# Side-chain substitutions in a minibinder against a bacterial DUF3828 protein

The target was a bacterial DUF3828 domain-containing protein: MSRPTALFVLLIVAPLATAASDPRDVATRFYATLQAGGPDQGVIAPLLGDALRAAIDAQRGYERACTALAAPDEKPHMLDQSPYLMAPDRPETVKIGLPGVSGDAAWIPVEMAIGDYRWTDRVLLQQQGQDWKIMDIRWGQGGSLIGRLKDFSAFRCTAAHR

The starting design was a 74-residue minibinder: MESKLGIEVLSLTRDHVLIRLPSGRVFRLRINAEGMVSIRNVVAVAKAMPGVTWEEVFEDVYRIVQALREEARR

The predicted pose of the binder on its target:
Amino acid sequence: MSRPTALFVLLIVAPLATAASDPRDVATRFYATLQAGGPDQGVIAPLLGDALRAAIDAQRGYERACTALAAPDEKPHMLDQSPYLMAPDRPETVKIGLPGVSGDAAWIPVEMAIGDYRWTDRVLLQQQGQDWKIMDIRWGQGGSLIGRLKDFSAFRCTAAHR
Amino acid sequence: MESKLGIEVLSLTRDHVLIRLPSGRVFRLRINAEGMVSIRNVVAVAKAMPGVTWEEVFEDVYRIVQALREEARR
Repeated sequence: MSRPTALFVLLIVAPLATAASDPRDVATRFYATLQAGGPDQGVIAPLLGDALRAAIDAQRGYERACTALAAPDEKPHMLDQSPYLMAPDRPETVKIGLPGVSGDAAWIPVEMAIGDYRWTDRVLLQQQGQDWKIMDIRWGQGGSLIGRLKDFSAFRCTAAHR
Repeated sequence: MESKLGIEVLSLTRDHVLIRLPSGRVFRLRINAEGMVSIRNVVAVAKAMPGVTWEEVFEDVYRIVQALREEARR
């Protein structure tokens, strides 16, 4: 007859649940790509929501159509910069702020700087499953990325005479 | 369109605008396809204009460039 005189209580340390994706991580990757200065759409496109990605693709189609109508030595009607930045400057520093979350939507203030000068855009994200996707960017001076894309393509390019 | 800051546009191309300040100083500013001016450039202008912020310069130049571009399209 064996009777153990000691009971071992197994403390089970439950694994911490893996946190859902963080919208700040999405914004961080997005702006790091913009700061690098390359138009690496392969990195950016997966971070965009379907509506924003469709708007970017439509803008590219619009620019291709305008280019086809332009004379060979004429600069076509196109954005000559990253569409994701209001001004033609690339920020030297980026500080991702705290998200304001309401349901499956988040707004993130993003402070950018060139030297001592600062401006703040707001990034709209929407949760789709376990992922956060960028839906729009509101410029600190007013307007937005979606508004830019709509307004820019409202100009009707015509066949070049030059 | 008149400048609220007294800025005179001397010339405008697709990529740049040449401005003269009330002081007489001349600046060449980079602009994009929408007429928005480089933040780096307007900061330099604001430093030459006591009491004026770079945001004020940015907005004023943008407004004038838009008016000039719209006039040129007629």

The site centered on a target loop carrying M86, A87, P88 and D89. Around it lay the target's strand residues E92, I114, Y117 and W119, its helix residues R148 and F152, and other loop residues including K75, D116 and Q141. The binder met this surface with its loops, third strand and both helices.

Every structure and outcome here reflects a computed view of the interface, not a laboratory measurement. Each design carried one substitution and was compared with the reference, the best design up to that point.

## K47R

Variant K47R had a predicted affinity similar to that of the starting design. On the binder's first helix, lysine had rested against target Y117. Arginine instead hydrogen-bonded to that tyrosine and formed a salt bridge with target D116. Such polar contacts may only repay the cost of shedding water, and K47 stayed.

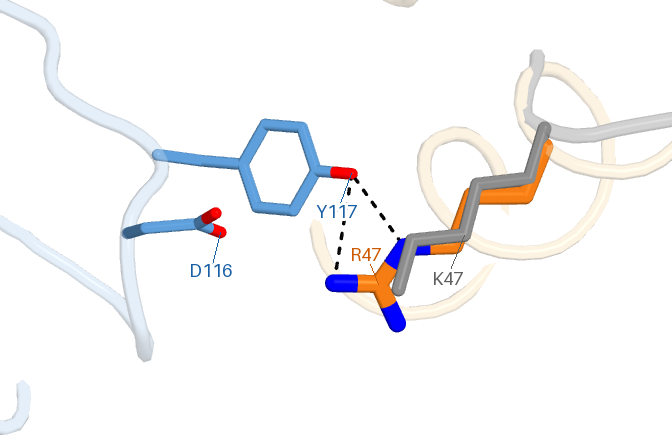
Binder substitution K47R beside target D116 and Y117, with the old side chain in gray, the new one in orange and target residues in blue. These views use one predicted model apiece and draw its polar contacts as dashes; the description keeps to bonds found in a majority of the models.

## R30L

With R30L, predicted binding stayed put. Leucine on the binder's third strand preserved arginine's packing against target P88 but could not hydrogen-bond to its backbone. Elsewhere, binder K47 gained a hydrogen bond to target Y117, while binder N32 lost its bond to target Q81 and binder W54 left Y117. These changes may have balanced out, and R30 was retained.

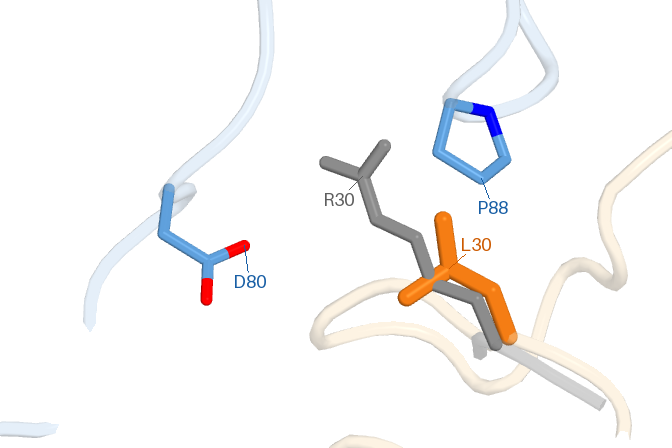
R30L with target D80 and P88.

## R40P

Here R40P lowered predicted binding. In the first helix, arginine had formed a salt bridge with target E92, lain against I114 and hydrogen-bonded through its backbone to D89. The proline design could not be placed reliably on the target. Proline lacks both the charge and the backbone NH, so either loss could have mattered. R40 stayed.

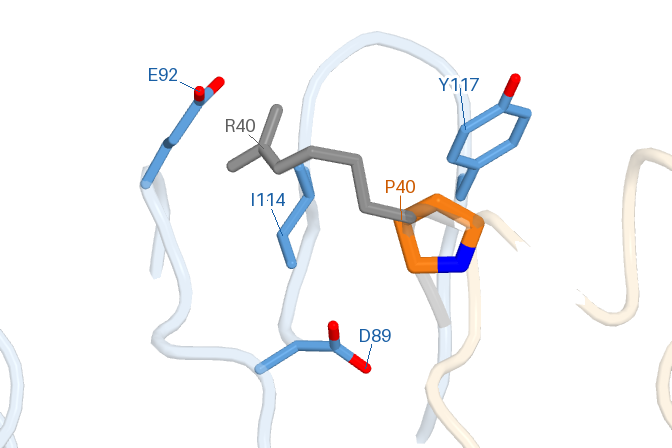
R40P with target D89, E92, I114 and Y117.

## M36V

M36V amounted to a large predicted improvement. Methionine in this binder loop had contacted target M86, whereas valine nestled against both M86 and A87. Binder W54 also picked up contact with target Q141. A compact, branched hydrophobic group probably suited the target loop better than a long, flexible one. This design became the reference.

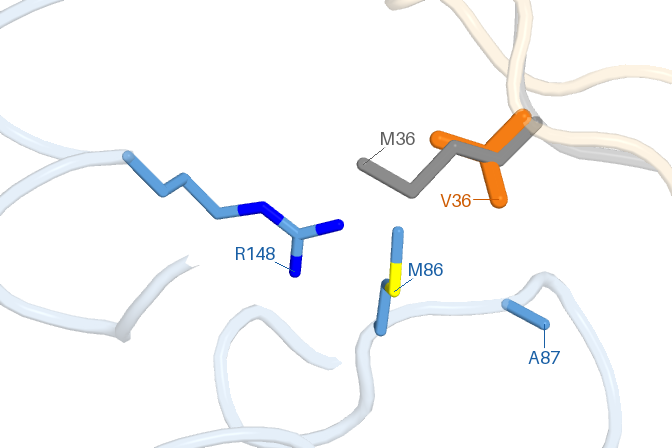
M36V with target M86, A87 and R148.

## F58H

Variant F58H had far lower predicted affinity than the reference. Phenylalanine on the second helix had pressed against target M86 and Q141, but histidine only grazed M86. The smaller, more polar ring likely covered this patch poorly, and a new contact between binder I39 and target I114 did not compensate. F58 was kept.

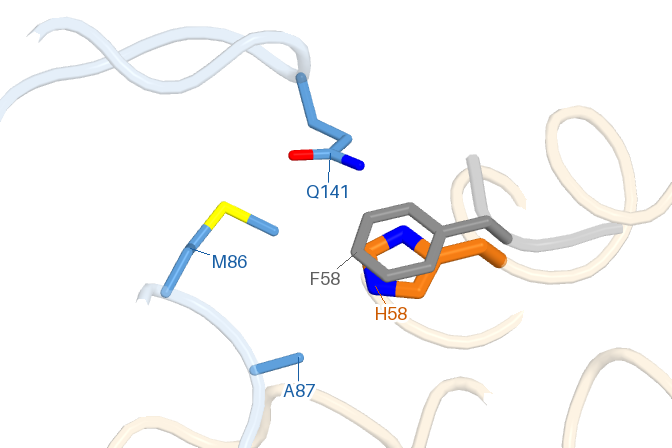
F58H with target M86, A87 and Q141.

## V37P

Predicted binding went up with V37P. Valine had only brushed target A87 and P88, and proline was similarly marginal against those residues and D89. Direct contacts therefore explained little. Proline may have held the binder loop in a favorable shape, and binder Y62 now reached target M86. The new reference carried M36V and V37P.

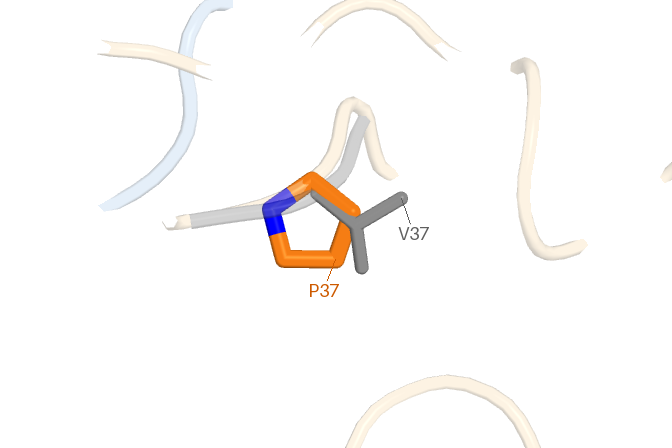
V37P in the binder, with no target residue near enough to be drawn.

## V43R

Here V43R sharply lowered predicted binding. Like valine, arginine leaned on target Y117 from the first helix, and it added a backbone hydrogen bond to Y117 and a salt bridge with target D116. Binder R40 also gained a bond to the backbone of target R90.

However, binder K47 lost its packing against target Y117, as did binder Y62 against target M86. Accommodating the long, charged side chain may have disturbed the wider fit more than the polar contacts could repay. V43 remained.

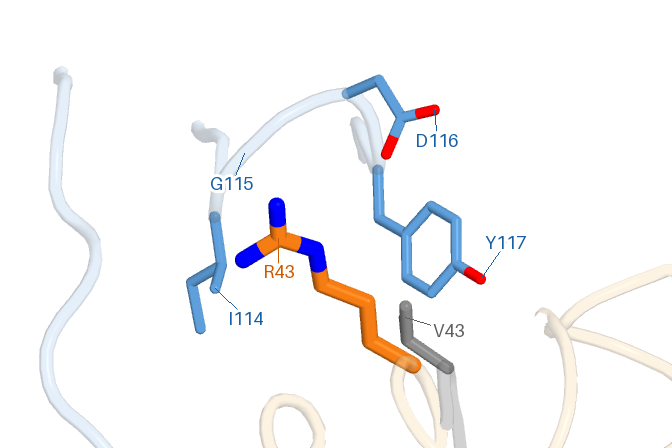
V43R with target I114, G115, D116 and Y117.

## R14E

R14E came out as a neutral change in the predictions. The loop arginine had lain against target K75 and hydrogen-bonded to its backbone. Glutamate made no lasting target contact, despite a charge complementary to lysine. This suggested that the position contributed little, and the reference kept R14.

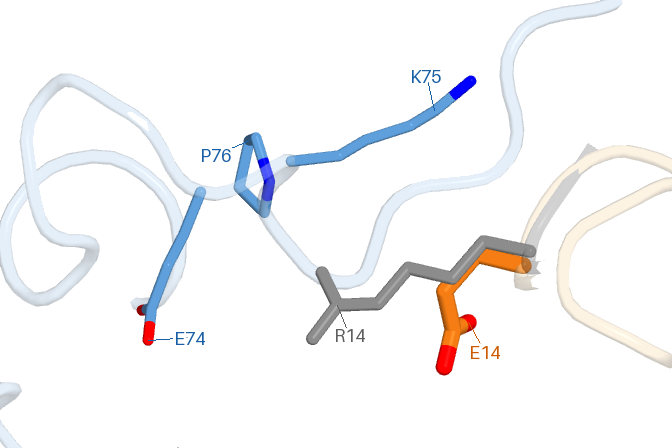
R14E with target E74, K75 and P76.

## K47T

Variant K47T had lower predicted affinity than the reference. Lysine had lain against target Y117, which threonine scarcely reached. Since arginine had been tolerated here, side-chain length may have mattered, as may threonine's poorer fit to a helix. The substitution was dropped.

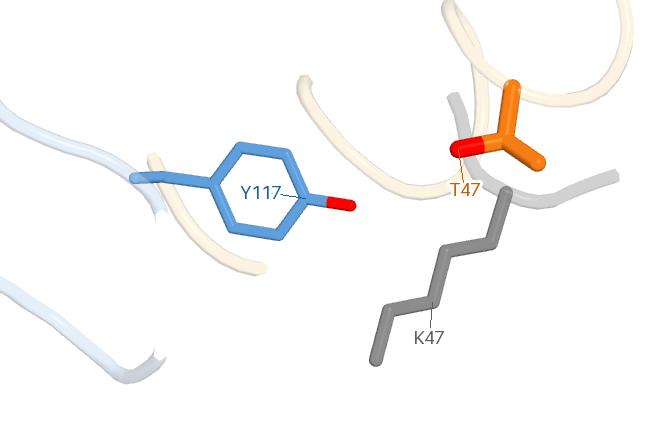
K47T with target Y117.

## I39P

With I39P, predicted binding went down. In the first helix, isoleucine had sat among target A87, I114 and W119 while its backbone hydrogen-bonded to D89. Proline touched A87, D89, I114 and Y117, but lost both the W119 contact and the hydrogen bond, a plausible cause of the decline.

Other contacts shifted too. Binder V42 met target Y117 as binder K47 left it, and binder W54 traded target W119 and Q141 for D116. I39 was retained.

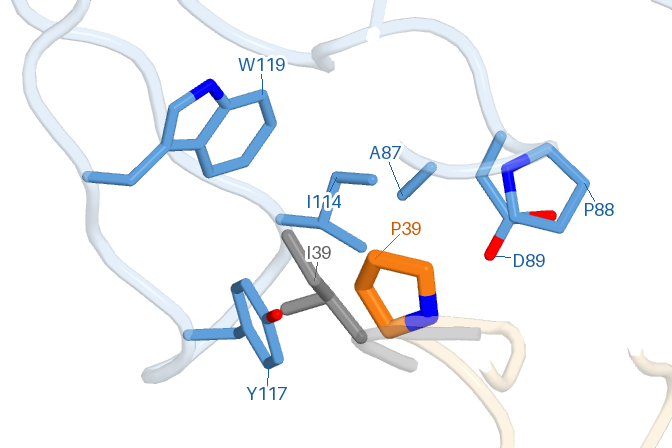
I39P with target A87, P88, D89, I114, Y117 and W119.

## P37L

Here P37L reduced predicted binding. Both residues merely skimmed target A87, P88 and D89, but binder Y62 lost the contact with target M86 that had arrived with proline. With valine and leucine each ranking below proline, loop shape seemed a likelier explanation than hydrophobic contact. P37 stayed.

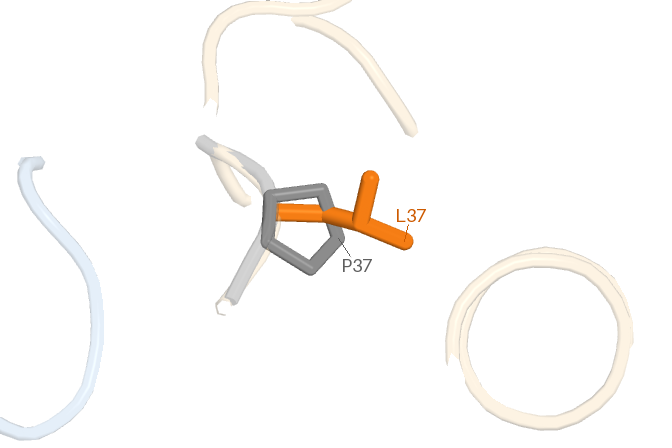
P37L in the binder, with no target residue close enough to show.

## V36E

V36E was a large predicted setback. Valine had fitted against target M86 and A87, while the glutamate design gave no dependable bound arrangement to inspect. Placing a charge against this nonpolar patch was probably costly. Together with the methionine result, this pointed to a need for a small hydrophobic residue, and V36 was kept.

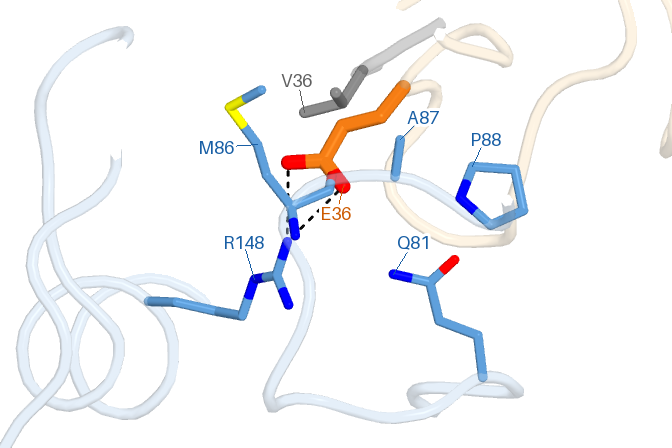
V36E with target Q81, M86, A87, P88 and R148.

## A33V

Variant A33V ranked below the reference in predicted affinity. The loop alanine had lightly touched target H77, M78 and F152, and valine made fuller contact with these and with L79. The added contacts did not explain the decline, though a branched side chain might have strained the loop. A33 remained.

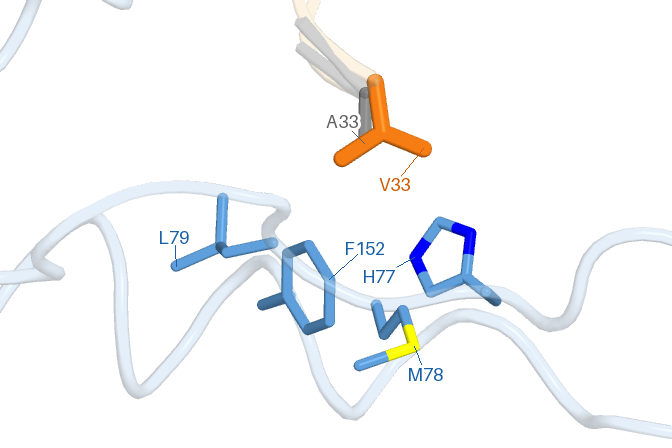
A33V with target H77, M78, L79 and F152.

## S38Y

Predicted binding held level with S38Y. Serine's hydrogen bond to target D89 gave way to tyrosine packing against P88 and D89, and binder I39 also settled against D89. Meanwhile, binder R30 lost its packing with target P88, and binder N32 lost its bond to the backbone of target M86. The trade appeared roughly even, and S38 stayed.

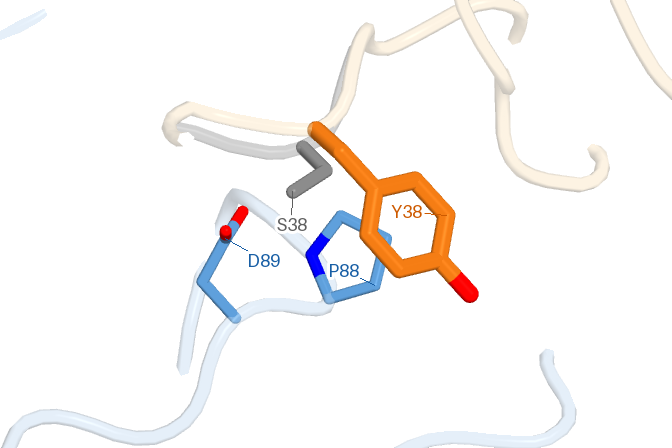
S38Y with target P88 and D89.

## E34D

Here E34D weakened predicted binding. Aspartate preserved glutamate's salt bridge and packing with target R148 but, being one methylene shorter, no longer reached F152. Binder R14 also came close to the like-charged target K75. Charge alone was apparently insufficient at this loop position, and E34 was retained.

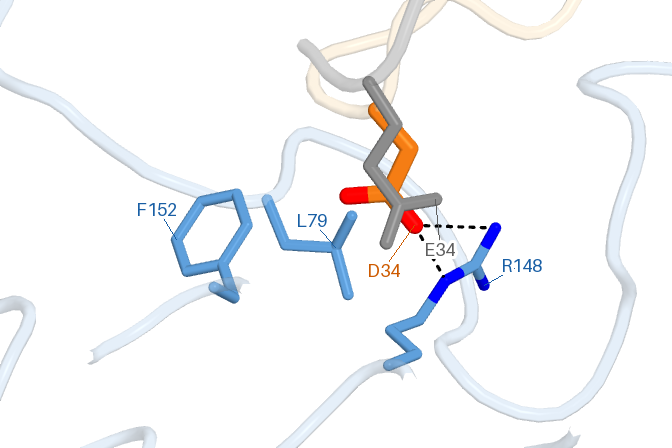
E34D with target L79, R148 and F152.

## I39K

I39K was a setback for predicted binding. Lysine kept the backbone bond to target D89 and the packing with A87 and W119, and it added a hydrogen bond to target Q141. It lost target I114, however. Both lysine and proline left part of isoleucine's hydrophobic patch uncovered, which may explain why neither matched it. I39 stayed.

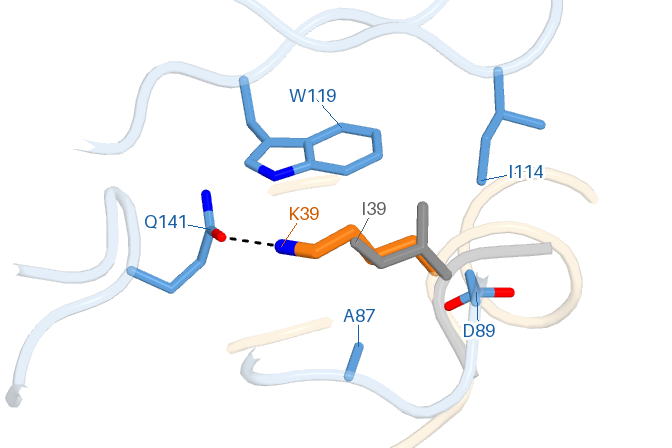
I39K with target A87, D89, I114, W119 and Q141.

## R30F

Variant R30F was close to the reference in predicted affinity. In this background, arginine had hydrogen-bonded to the backbones of target D80 and P88 and rested against P88. Phenylalanine kept only the packing. As with leucine, the hydrogen bonds seemed dispensable when the P88 contact survived. The reference was unchanged.

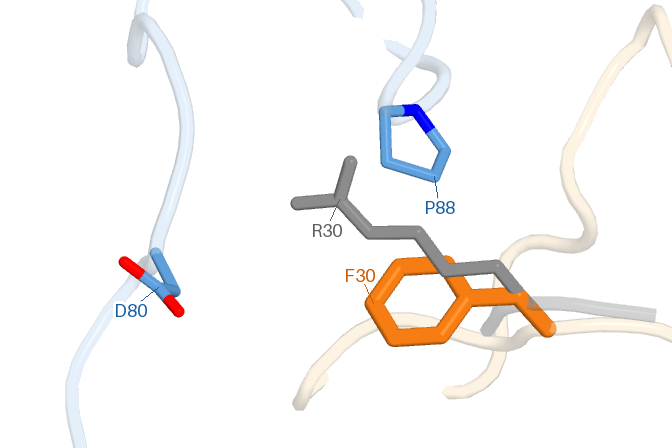
R30F with target D80 and P88.

## W54S

With W54S, predicted binding rose. Tryptophan on the second helix had spanned target Y117, W119 and Q141. Serine stayed against Y117 and hydrogen-bonded to target D116.

Binder I39 and E55 also gained contact with target Y117, and E55 bonded to the backbone of target R118. In exchange, binder V43 and K47 left Y117, and binder F58 left target M86. Removing the bulky ring may have let the helices settle differently against the target strand, so serine's own hydrogen bond need not have been the whole cause. W54S was carried forward.

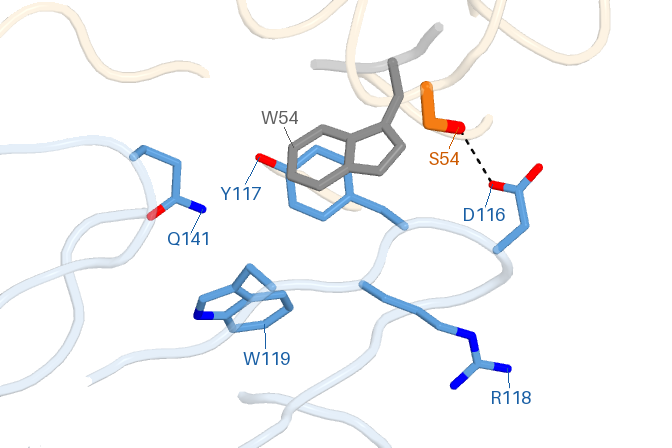
W54S with target D116, Y117, R118, W119 and Q141.

## The resulting design

The best design overall combined M36V, V37P and W54S. Its interface was confidently modelled, and its predicted binding was far better than that of the start.

Its sequence was: MESKLGIEVLSLTRDHVLIRLPSGRVFRLRINAEGVPSIRNVVAVAKAMPGVTSEEVFEDVYRIVQALREEARR

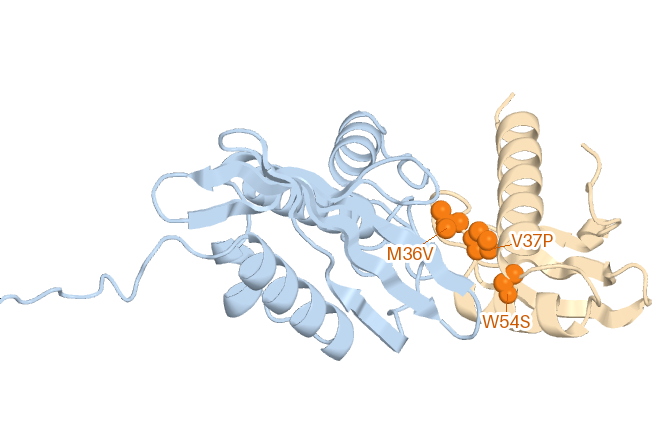
The whole final complex, with the target in pale blue, the binder in pale orange and side chains that differ from the start as orange spheres.

## What this target wants from a binder

The predictions favored a close nonpolar fit around target M86 and A87. On the binder, that meant a compact valine at 36, an isoleucine at 39 extending to target I114 and W119, and phenylalanine over histidine at 58, where the ring ended up against target Y117 and Q141. Proline was preferred at binder position 37, probably for loop shape, as were a small alanine at 33 and a small, polar serine at 54.

Among charged residues, the predictions favored binder E34, long enough to reach both target R148 and F152, and binder R40, which paired with target E92 while its backbone bonded to D89. Binder positions 14, 30 and 38 tolerated the alternatives tried.

The choices to avoid in the binder, by these predictions, were proline at 39 or 40, charged residues at 36, 39 or 43, extra bulk at 33, and shorter side chains at 34 or 47. Positions 43 and 47 were tested only before W54S changed their contacts, so those preferences may depend on the background. An added salt bridge or hydrogen bond was not enough to raise predicted binding when existing packing was lost in designs such as V43R and I39K.